The target is a dTTP/UTP pyrophosphatase, or possibly one domain of it, from an unclassified Planctomycetota bacterium. The site is an exposed β-strand edge with its neighbouring helices and loops, and the binder is a 92-residue miniprotein. All the structures and effects on binding described here came from computation, not experiment.

Target sequence: MERALAGRTLVLASASPRRHDLLGRTGLKFEVEPADADETMNLALGAAAIAEDLALRKARMVAGRRASEASASPAAALILGSDTVVVLGEDENPARRFLEKAAHAQEALEMLRALSGTRHRVITGVAAVRVDGDVSLEFADHETTWVTMRRLNDEELAAYVASGEWEGKAGAYGIQGSADRFVERLEGGGFDNVVGLPVERTLALLGRACAALP

Starting binder: MSKKKHKKDRKEAKKILKEFKKEFGMEYEEDGNELRVSNDKDSVRVRIDSDPPKFTVEFEGEDHPREKLESSSVDNAKRLLRVLAEYYREQR

Here is the predicted structure of the unmutated complex.
Amino acid sequence: MERALAGRTLVLASASPRRHDLLGRTGLKFEVEPADADETMNLALGAAAIAEDLALRKARMVAGRRASEASASPAAALILGSDTVVVLGEDENPARRFLEKAAHAQEALEMLRALSGTRHRVITGVAAVRVDGDVSLEFADHETTWVTMRRLNDEELAAYVASGEWEGKAGAYGIQGSADRFVERLEGGGFDNVVGLPVERTLALLGRACAALP
Amino acid sequence: MSKKKHKKDRKEAKKILKEFKKEFGMEYEEDGNELRVSNDKDSVRVRIDSDPPKFTVEFEGEDHPREKLESSSVDNAKRLLRVLAEYYREQR
């Protein structure tokens, strides 16, 4: 993988400690440059395309900043963006619901009640952006994990919300913490995808991004 | 971009996309400055703008990462199209 980067600097366009840790486990060296991209969802798209679009926006923002900072010759960079969505319902269902980050404890409780006893999707989009002179290349992929959550009683919900583990997480839960006890089954995708970065797909995407137009 | 150069670049892109049609059984379409090949799973689109000159190649596949190139050079667009053609040959 490091030879495939061909001397490019890998930049993670995310402030997420979970994504930093997951990418770090690959042994790749990388910089972190968080993106504050517009997270407004284009609801005309299916959920996977939304996740990819959001990931692309983050990668594009960092690529744009590096281009504007390159008063000297820009270092060759490969920008990795990522975004995770939690979706209740199928794309064809007009009642399809995205569960974003809760703004406060009451919203977190309401989200967890909505997810309780359901089978829902956790989709992480990944994007790679590369700029070489007058060439701009963008790559996007996603992984979907179906999560079956058991029914949760009011005591469990209240304890989880009080713990604060819901903060900063789509759907108001994080599977790495005590919420793993809420999950009966993962299907179609991996645990790392639910955490925030589908590592195997990310490595494949980065490899394709470097191999295009050698 | 001169009208002569734009017409030449469009003709070159069209020739490559028609190879996709013949070799991979994809359906070829044109709409304004956009040339496209597609089937029930995948599409490859080329947009050729003349003022300013810009070539956009987009690949969308059911089981493959989405890819997009933008360049002011038709040669870079042609290089990516050939990479995608090799990818499809490996699927057969």

In the starting model, the binder's fifth strand ran antiparallel to the target's edge strand, with binder R66, K68 and E70 making backbone hydrogen bonds to target A140, E138 and S136. The binder's second helix lay alongside, reaching the target's C-terminal end. Each step was made on the best design so far, called the reference, and compared with it.

## Step 1: E70Q

The thing to know about E70Q is that it left the predicted interaction with the target essentially alone. Binder E70, on the pairing strand, held target S136 through a backbone hydrogen bond, and glutamine did the same. That bond does not involve the side chain, which probably explains why the charge was dispensable. The starting design remained the reference.

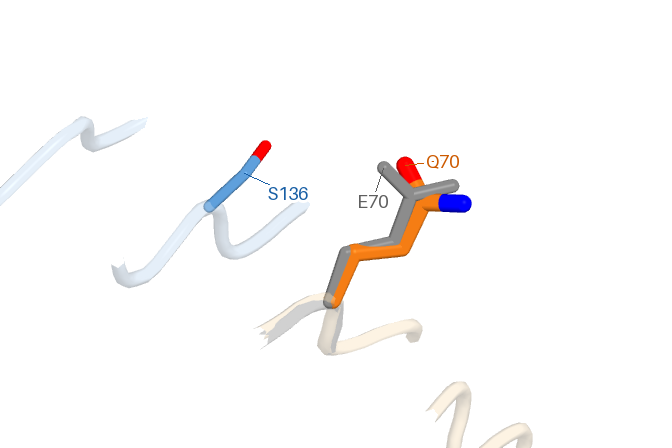
The E70Q change beside target S136, with the old side chain in gray, the new one in orange and target residues in blue. The close-ups each come from a single predicted structure, whose polar contacts are dashed; a bond that most other predictions lack is treated as absent in the text.

## Step 2: K68A and Y87Q

With K68A and Y87Q made together, predicted recognition of the target deteriorated. Alanine kept the strand's backbone bond to target E138 and removed a positive charge that had sat close to target R60. On the binder's second helix, Y87 had only grazed target R208, whereas glutamine hydrogen-bonded to it.

Both changes looked helpful on paper, so the contacts did not explain the loss, and neither could be blamed individually. The pair was dropped.

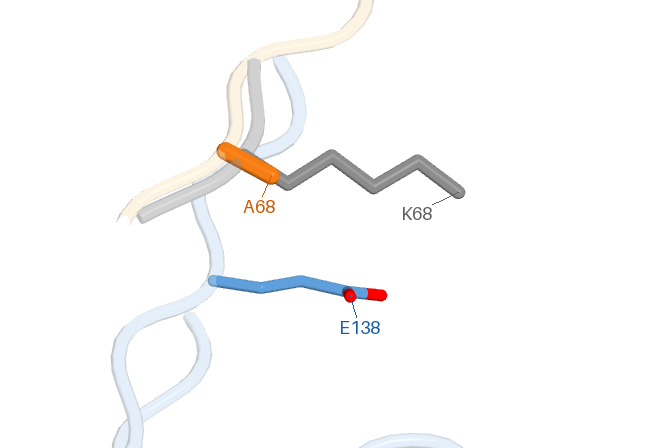
The K68A change, shown with target E138.

## Step 3: R66V

The R66V variant lost a great deal of predicted affinity. Binder R66, near the start of the pairing strand, had formed a salt bridge with target E52 and a backbone bond with target A140. Valine kept neither and packed on target F139 instead.

The neighbours shifted too: binder P65 came away from target D141 and L205, and binder E67 lost its salt bridge to target R208. New contacts farther along, including binder L80 against target L213, did not compensate. I infer that the long, positive side chain helped anchor this end of the strand. The reference kept its arginine.

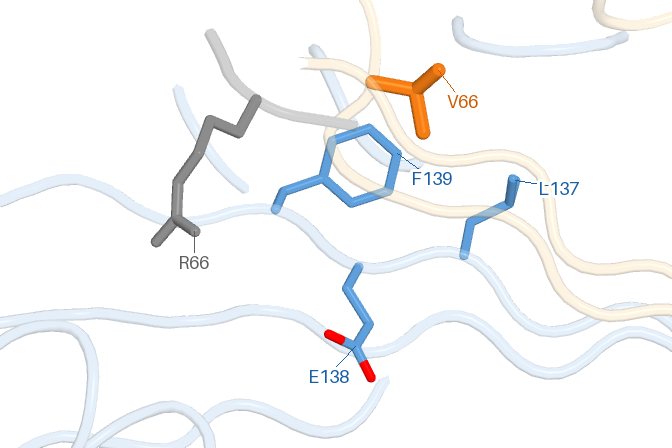
The R66V change near target L137, E138 and F139, with the old binder laid onto the new pose.

## Step 4: P65D

For the P65D variant, the modelled interface bound far worse. Binder P65, in the loop leading into the strand, had rested against target D141, L205 and R208. With aspartate, the complex could not be placed reliably, so there were no new contacts to read. A carboxylate beside an aspartate and a leucine would plausibly suffer both repulsion and the cost of shedding water. The change was discarded.

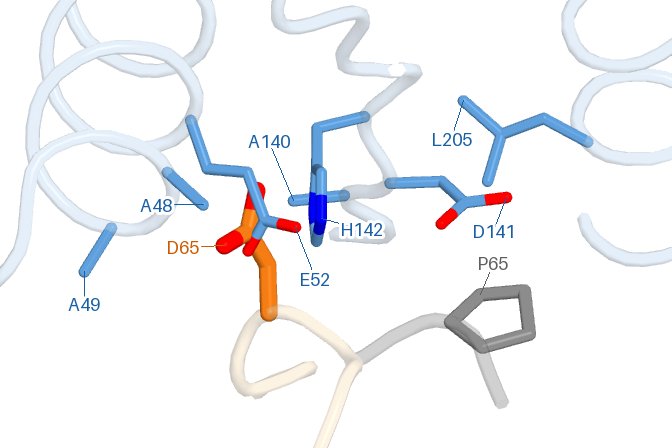
The P65D variant laid onto the earlier design's pose, with target residues including E52, D141 and L205.

## Step 5: R66K

My reading of the prediction is that R66K left binding about unchanged. Lysine preserved the salt bridge to target E52 and the backbone bond to target A140, and also packed against E52. Nearby, binder H64 picked up a hydrogen bond and packing with target R208, to no clear benefit.

Set beside valine, this suggested that the position needed reach and positive charge, which either basic residue could supply. The reference stayed as it was.

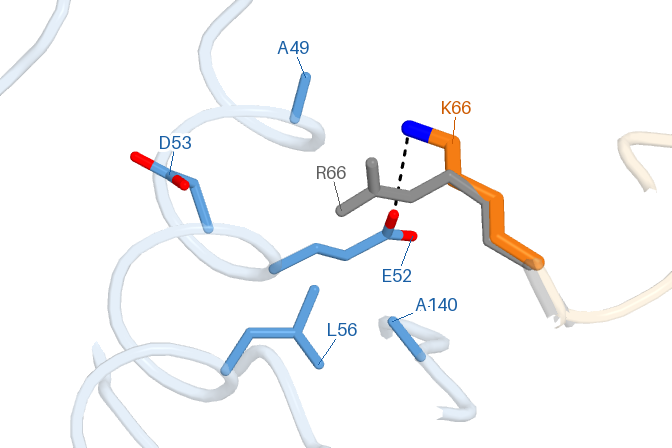
The R66K change among target A49, E52, D53, L56 and A140.

## Step 6: V83D

The V83D variant was predicted to bind the target more tightly than the reference. Binder V83, on the second helix, had made no lasting contact with the target. Aspartate formed a salt bridge with target R208, which was already paired with binder E67.

An arginine's guanidinium group can engage more than one carboxylate, and the gain probably came from approaching it from the helix as well as the strand. This variant became the reference.

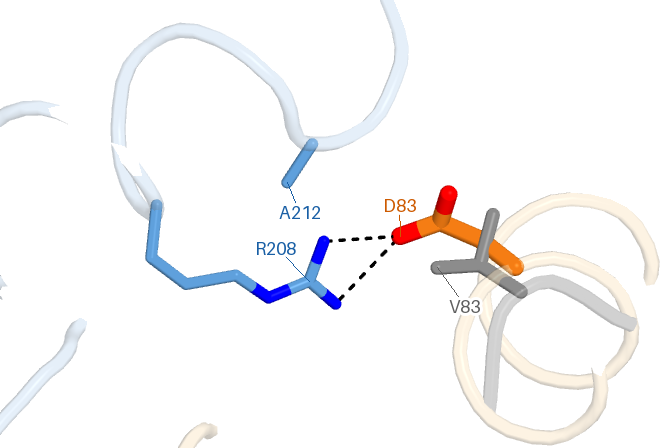
The V83D change, shown with target R208 and A212.

## Step 7: S72H

The S72H change weakened the computed interaction with the target. In the reference, binder S72, in the loop just past the strand, hydrogen-bonded to target D134 through both backbone and side chain. Histidine retained only the backbone bond, and although binder S71 gained a bond to D134, that did not make up the difference.

A small hydroxyl seems to have met the carboxylate at a distance and angle that the larger ring could not match. Serine was retained.

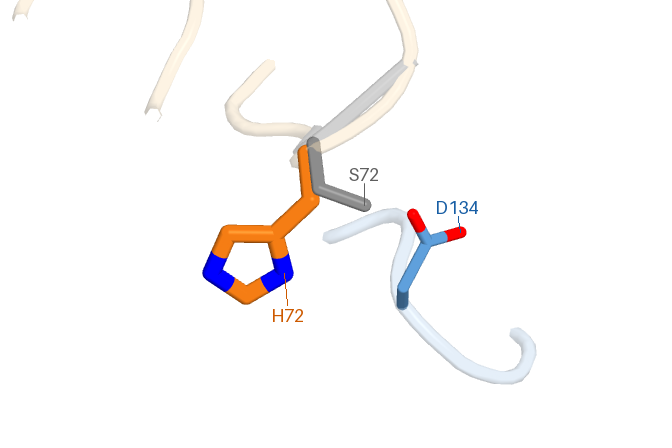
The S72H change beside target D134.

## Step 8: S71F

Once S71F was made, predicted recognition of the target deteriorated sharply. Binder S71, at the end of the pairing strand, had packed against target V135, and the phenylalanine variant gave no trustworthy bound arrangement.

A hydrophobic neighbour might seem to invite an aromatic ring, but my inference is that there was too little room for one here. The change also removed a hydroxyl capable of bonding to target D134. It was not kept.

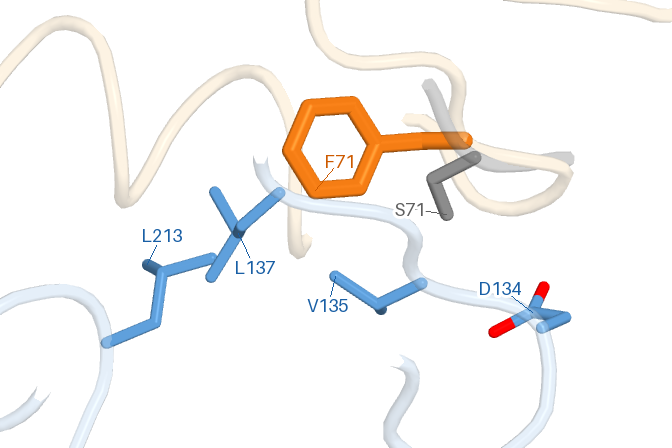
The S71F variant laid onto the earlier design's pose, with target D134, V135, L137 and L213.

## Step 9: R66I and R79F

The variant carrying R66I and R79F lost much of its predicted affinity. In the reference, binder R66 bonded to target E52 and A140, while binder R79, on the second helix, packed on target L213. The variant's position on the target was too uncertain to interpret.

Isoleucine, like valine, is β-branched and uncharged, so R66I was the natural suspect, but this step could not separate it from R79F. Neither went forward.

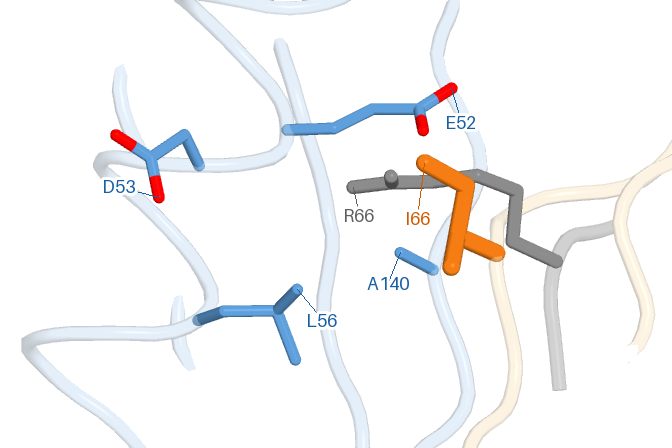
The R66I change, with the variant laid onto the earlier design's pose, near target E52, D53, L56 and A140.

## Step 10: R79Y and L84F

With R79Y and L84F, both on the second helix, the modelled interface bound much as before. Tyrosine spread across target A212, L213 and P214, where arginine had met only L213. Phenylalanine at 84, like the leucine it replaced, merely brushed target R208.

Binder N76 and L80 gained packing on target L213 and A212 respectively, but binder L69 and N76 lost touch with target V135, and binder K68 no longer sat near target R60. It looked as though contact had been traded from the target's strand to its tail. An aromatic ring at 79 was evidently tolerable in this combination, but the reference was unchanged.

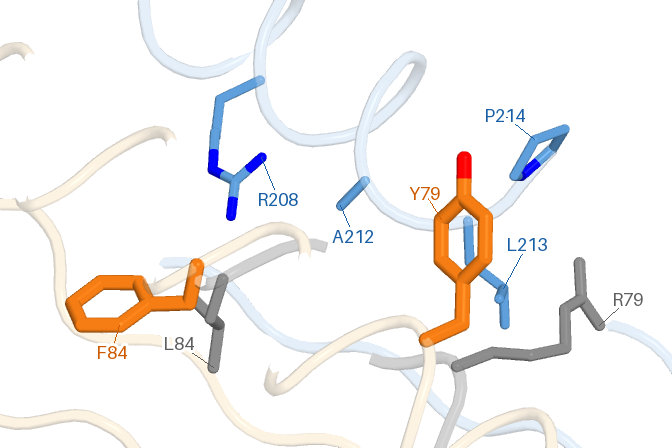
The R79Y and L84F changes, shown with target R208, A212, L213 and P214.

## Step 11: E67W and K68W

Taken together, E67W and K68W greatly weakened predicted binding. Binder E67 had packed on target F139 and R208 and formed a salt bridge with the latter, while binder K68 supplied the backbone bond to target E138. No dependable model of the complex emerged.

Adjacent strand residues point to opposite faces of a sheet, so this pair added bulk on both sides while removing the charge that matched R208. Either change might have disrupted the pairing, and both were dropped.

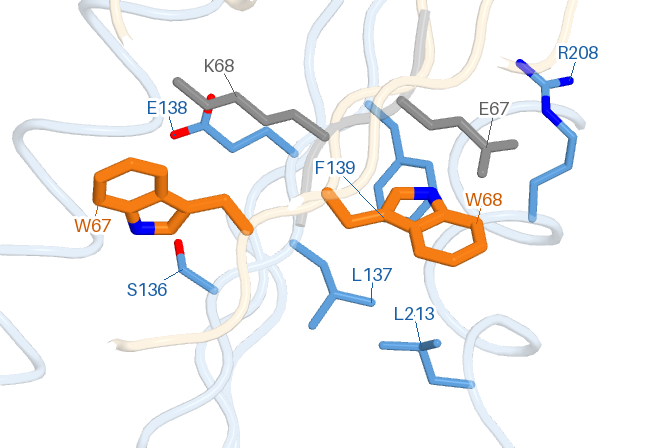
The E67W and K68W changes, with target residues including E138, F139 and R208.

## Step 12: P65I

The P65I variant bound the target more tightly than the reference in the prediction. In the reference, the binder's loop proline packed on target D141 and L205. Isoleucine kept these contacts and extended to target F139 and R208.

A branched hydrocarbon probably covered the surface formed by F139, L205 and the aliphatic stem of R208 better than proline's compact ring. Together with the aspartate result, this pointed to a preference for nonpolar packing, with no particular need for proline. The new reference carried P65I and V83D.

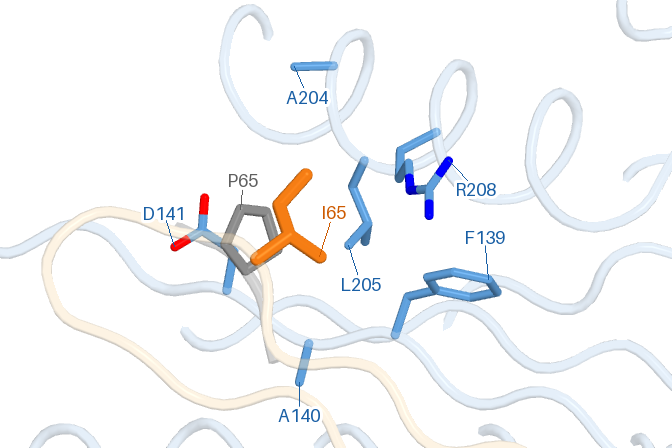
The P65I change among target F139, A140, D141, A204, L205 and R208.

## Step 13: E67D

What matters about E67D is that it severely weakened the predicted interaction. Aspartate still packed on target F139 and formed the salt bridge with target R208, but lost glutamate's packing against that arginine. Next door but one, binder I65 lost target F139, D141 and L205. New packing by binder H64, K68 and L69, on target H142, E138 and L213 respectively, did not offset this.

Charge alone was therefore not enough. Keeping the salt bridge with a side chain one methylene shorter may have pulled the neighbouring loop out of place. Glutamate stayed.

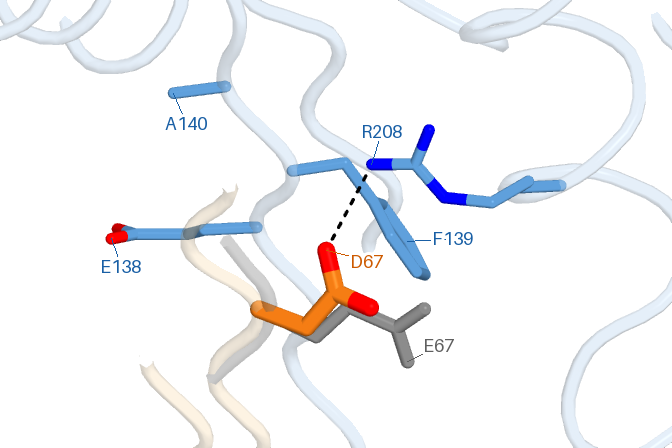
The E67D change, shown with target E138, F139, A140 and R208.

## Step 14: E67N

With E67N, computed recognition of the target fell away badly, and the binder could not be positioned with any certainty. Asparagine is as short as aspartate and also lacks the charge, so it presumably could reproduce neither glutamate's fit against target F139 and R208 nor its salt bridge. All the variants at binder position 67 were consistent with a need for both length and negative charge. The reference stood.

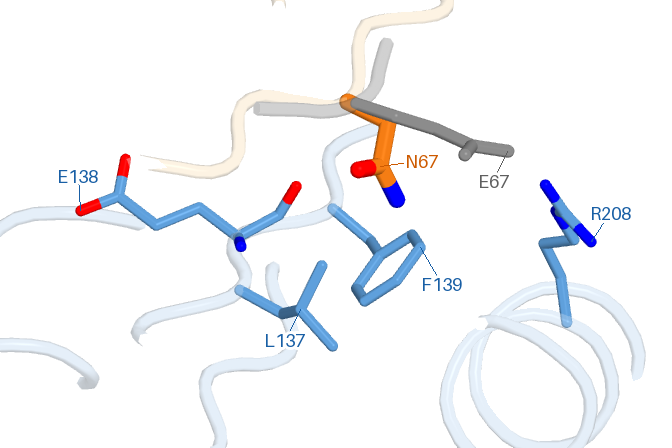
The E67N variant laid onto the earlier design's pose, with target L137, E138, F139 and R208.

## Step 15: E70L

The E70L variant roughly kept its predicted affinity. Leucine maintained the backbone bond to target S136, and binder S71 gained a hydrogen bond to target D134 without an evident payoff. Acidic, neutral polar and hydrophobic side chains had now performed alike at binder position 70, suggesting that its contribution came from the main chain. The change was not adopted.

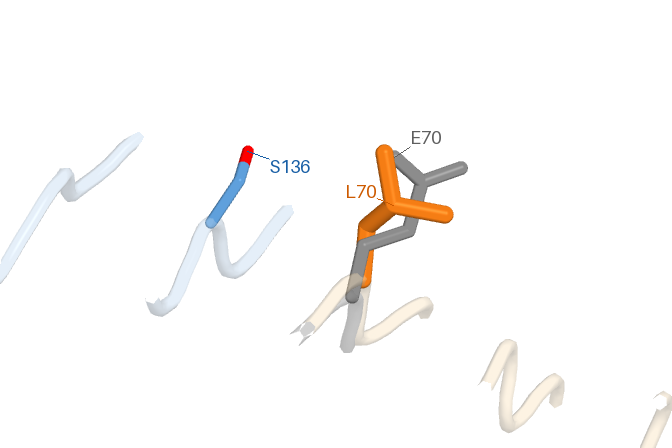
The E70L change beside target S136.

## Step 16: L80F and Y87W

For the variant with L80F and Y87W, the modelled interface bound better. Both positions lie on the binder's second helix. L80 had packed on target L137, and phenylalanine reached target L213 as well. Y87 packed on target R208 in the reference, and tryptophan continued to do so. Binder S71 also gained a hydrogen bond to target D134.

The phenyl ring may have filled the space between the target leucines, and the indole may have offered the arginine a broader face. Neither change was tested alone, so the credit belonged to the pair, which was carried forward.

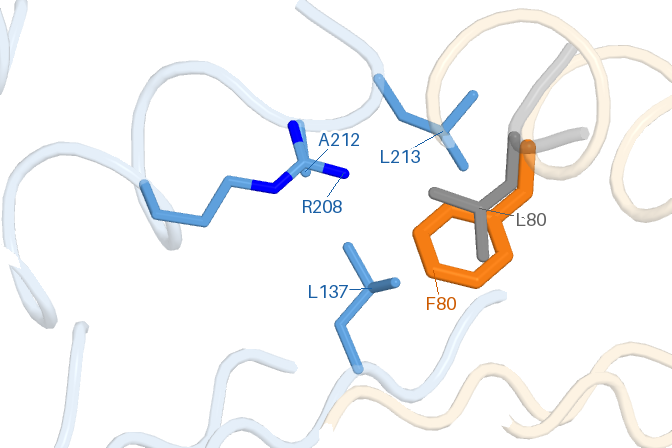
The L80F change among target L137, R208, A212 and L213.

## The resulting design

The best design was the step 16 variant, carrying P65I, L80F, V83D and Y87W. It was predicted to bind far better than the starting design, and its interface was modelled with confidence.

Final binder: MSKKKHKKDRKEAKKILKEFKKEFGMEYEEDGNELRVSNDKDSVRVRIDSDPPKFTVEFEGEDHIREKLESSSVDNAKRFLRDLAEWYREQR

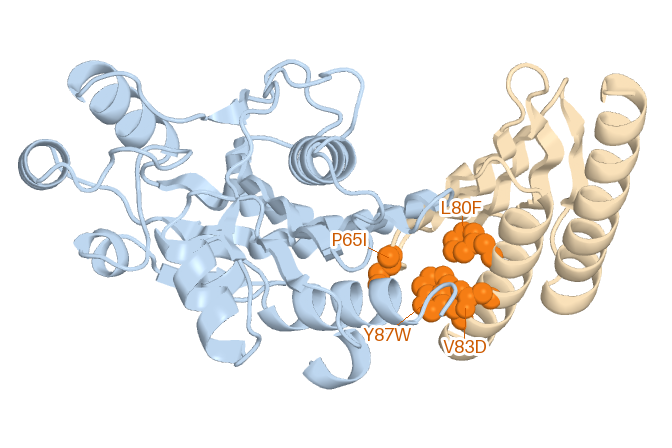
The whole final complex, with the target in pale blue, the binder in pale orange and the side chains that differ from the start as orange spheres.

## What the target wants

The predictions favored a strand paired with target S136, E138 and A140 and secured at both ends. At one end, they favored isoleucine at binder 65 against target F139 and L205, arginine or lysine at 66 for target E52, and glutamate at 67 for target F139 and R208. At the other, they favored serines at binder 71 and 72 beside target V135 and D134. Between these ends, binder L69 packed on target V135 and L137, though it was never varied, and position 70 accepted quite different side chains.

On the binder's helix, the predictions favored aspartate at 83 as a further partner for target R208 and, as a pair, phenylalanine at 80 against target L137 and L213 with tryptophan at 87 against R208.

They disfavored an acid at binder 65, a short uncharged residue at 66, shortening 67 even with its charge intact, paired tryptophans at 67 and 68, and bulky rings at 71 or 72. Extra contacts tended to help when the existing strand contacts survived, and brought no predicted gain when they came at the strand's expense.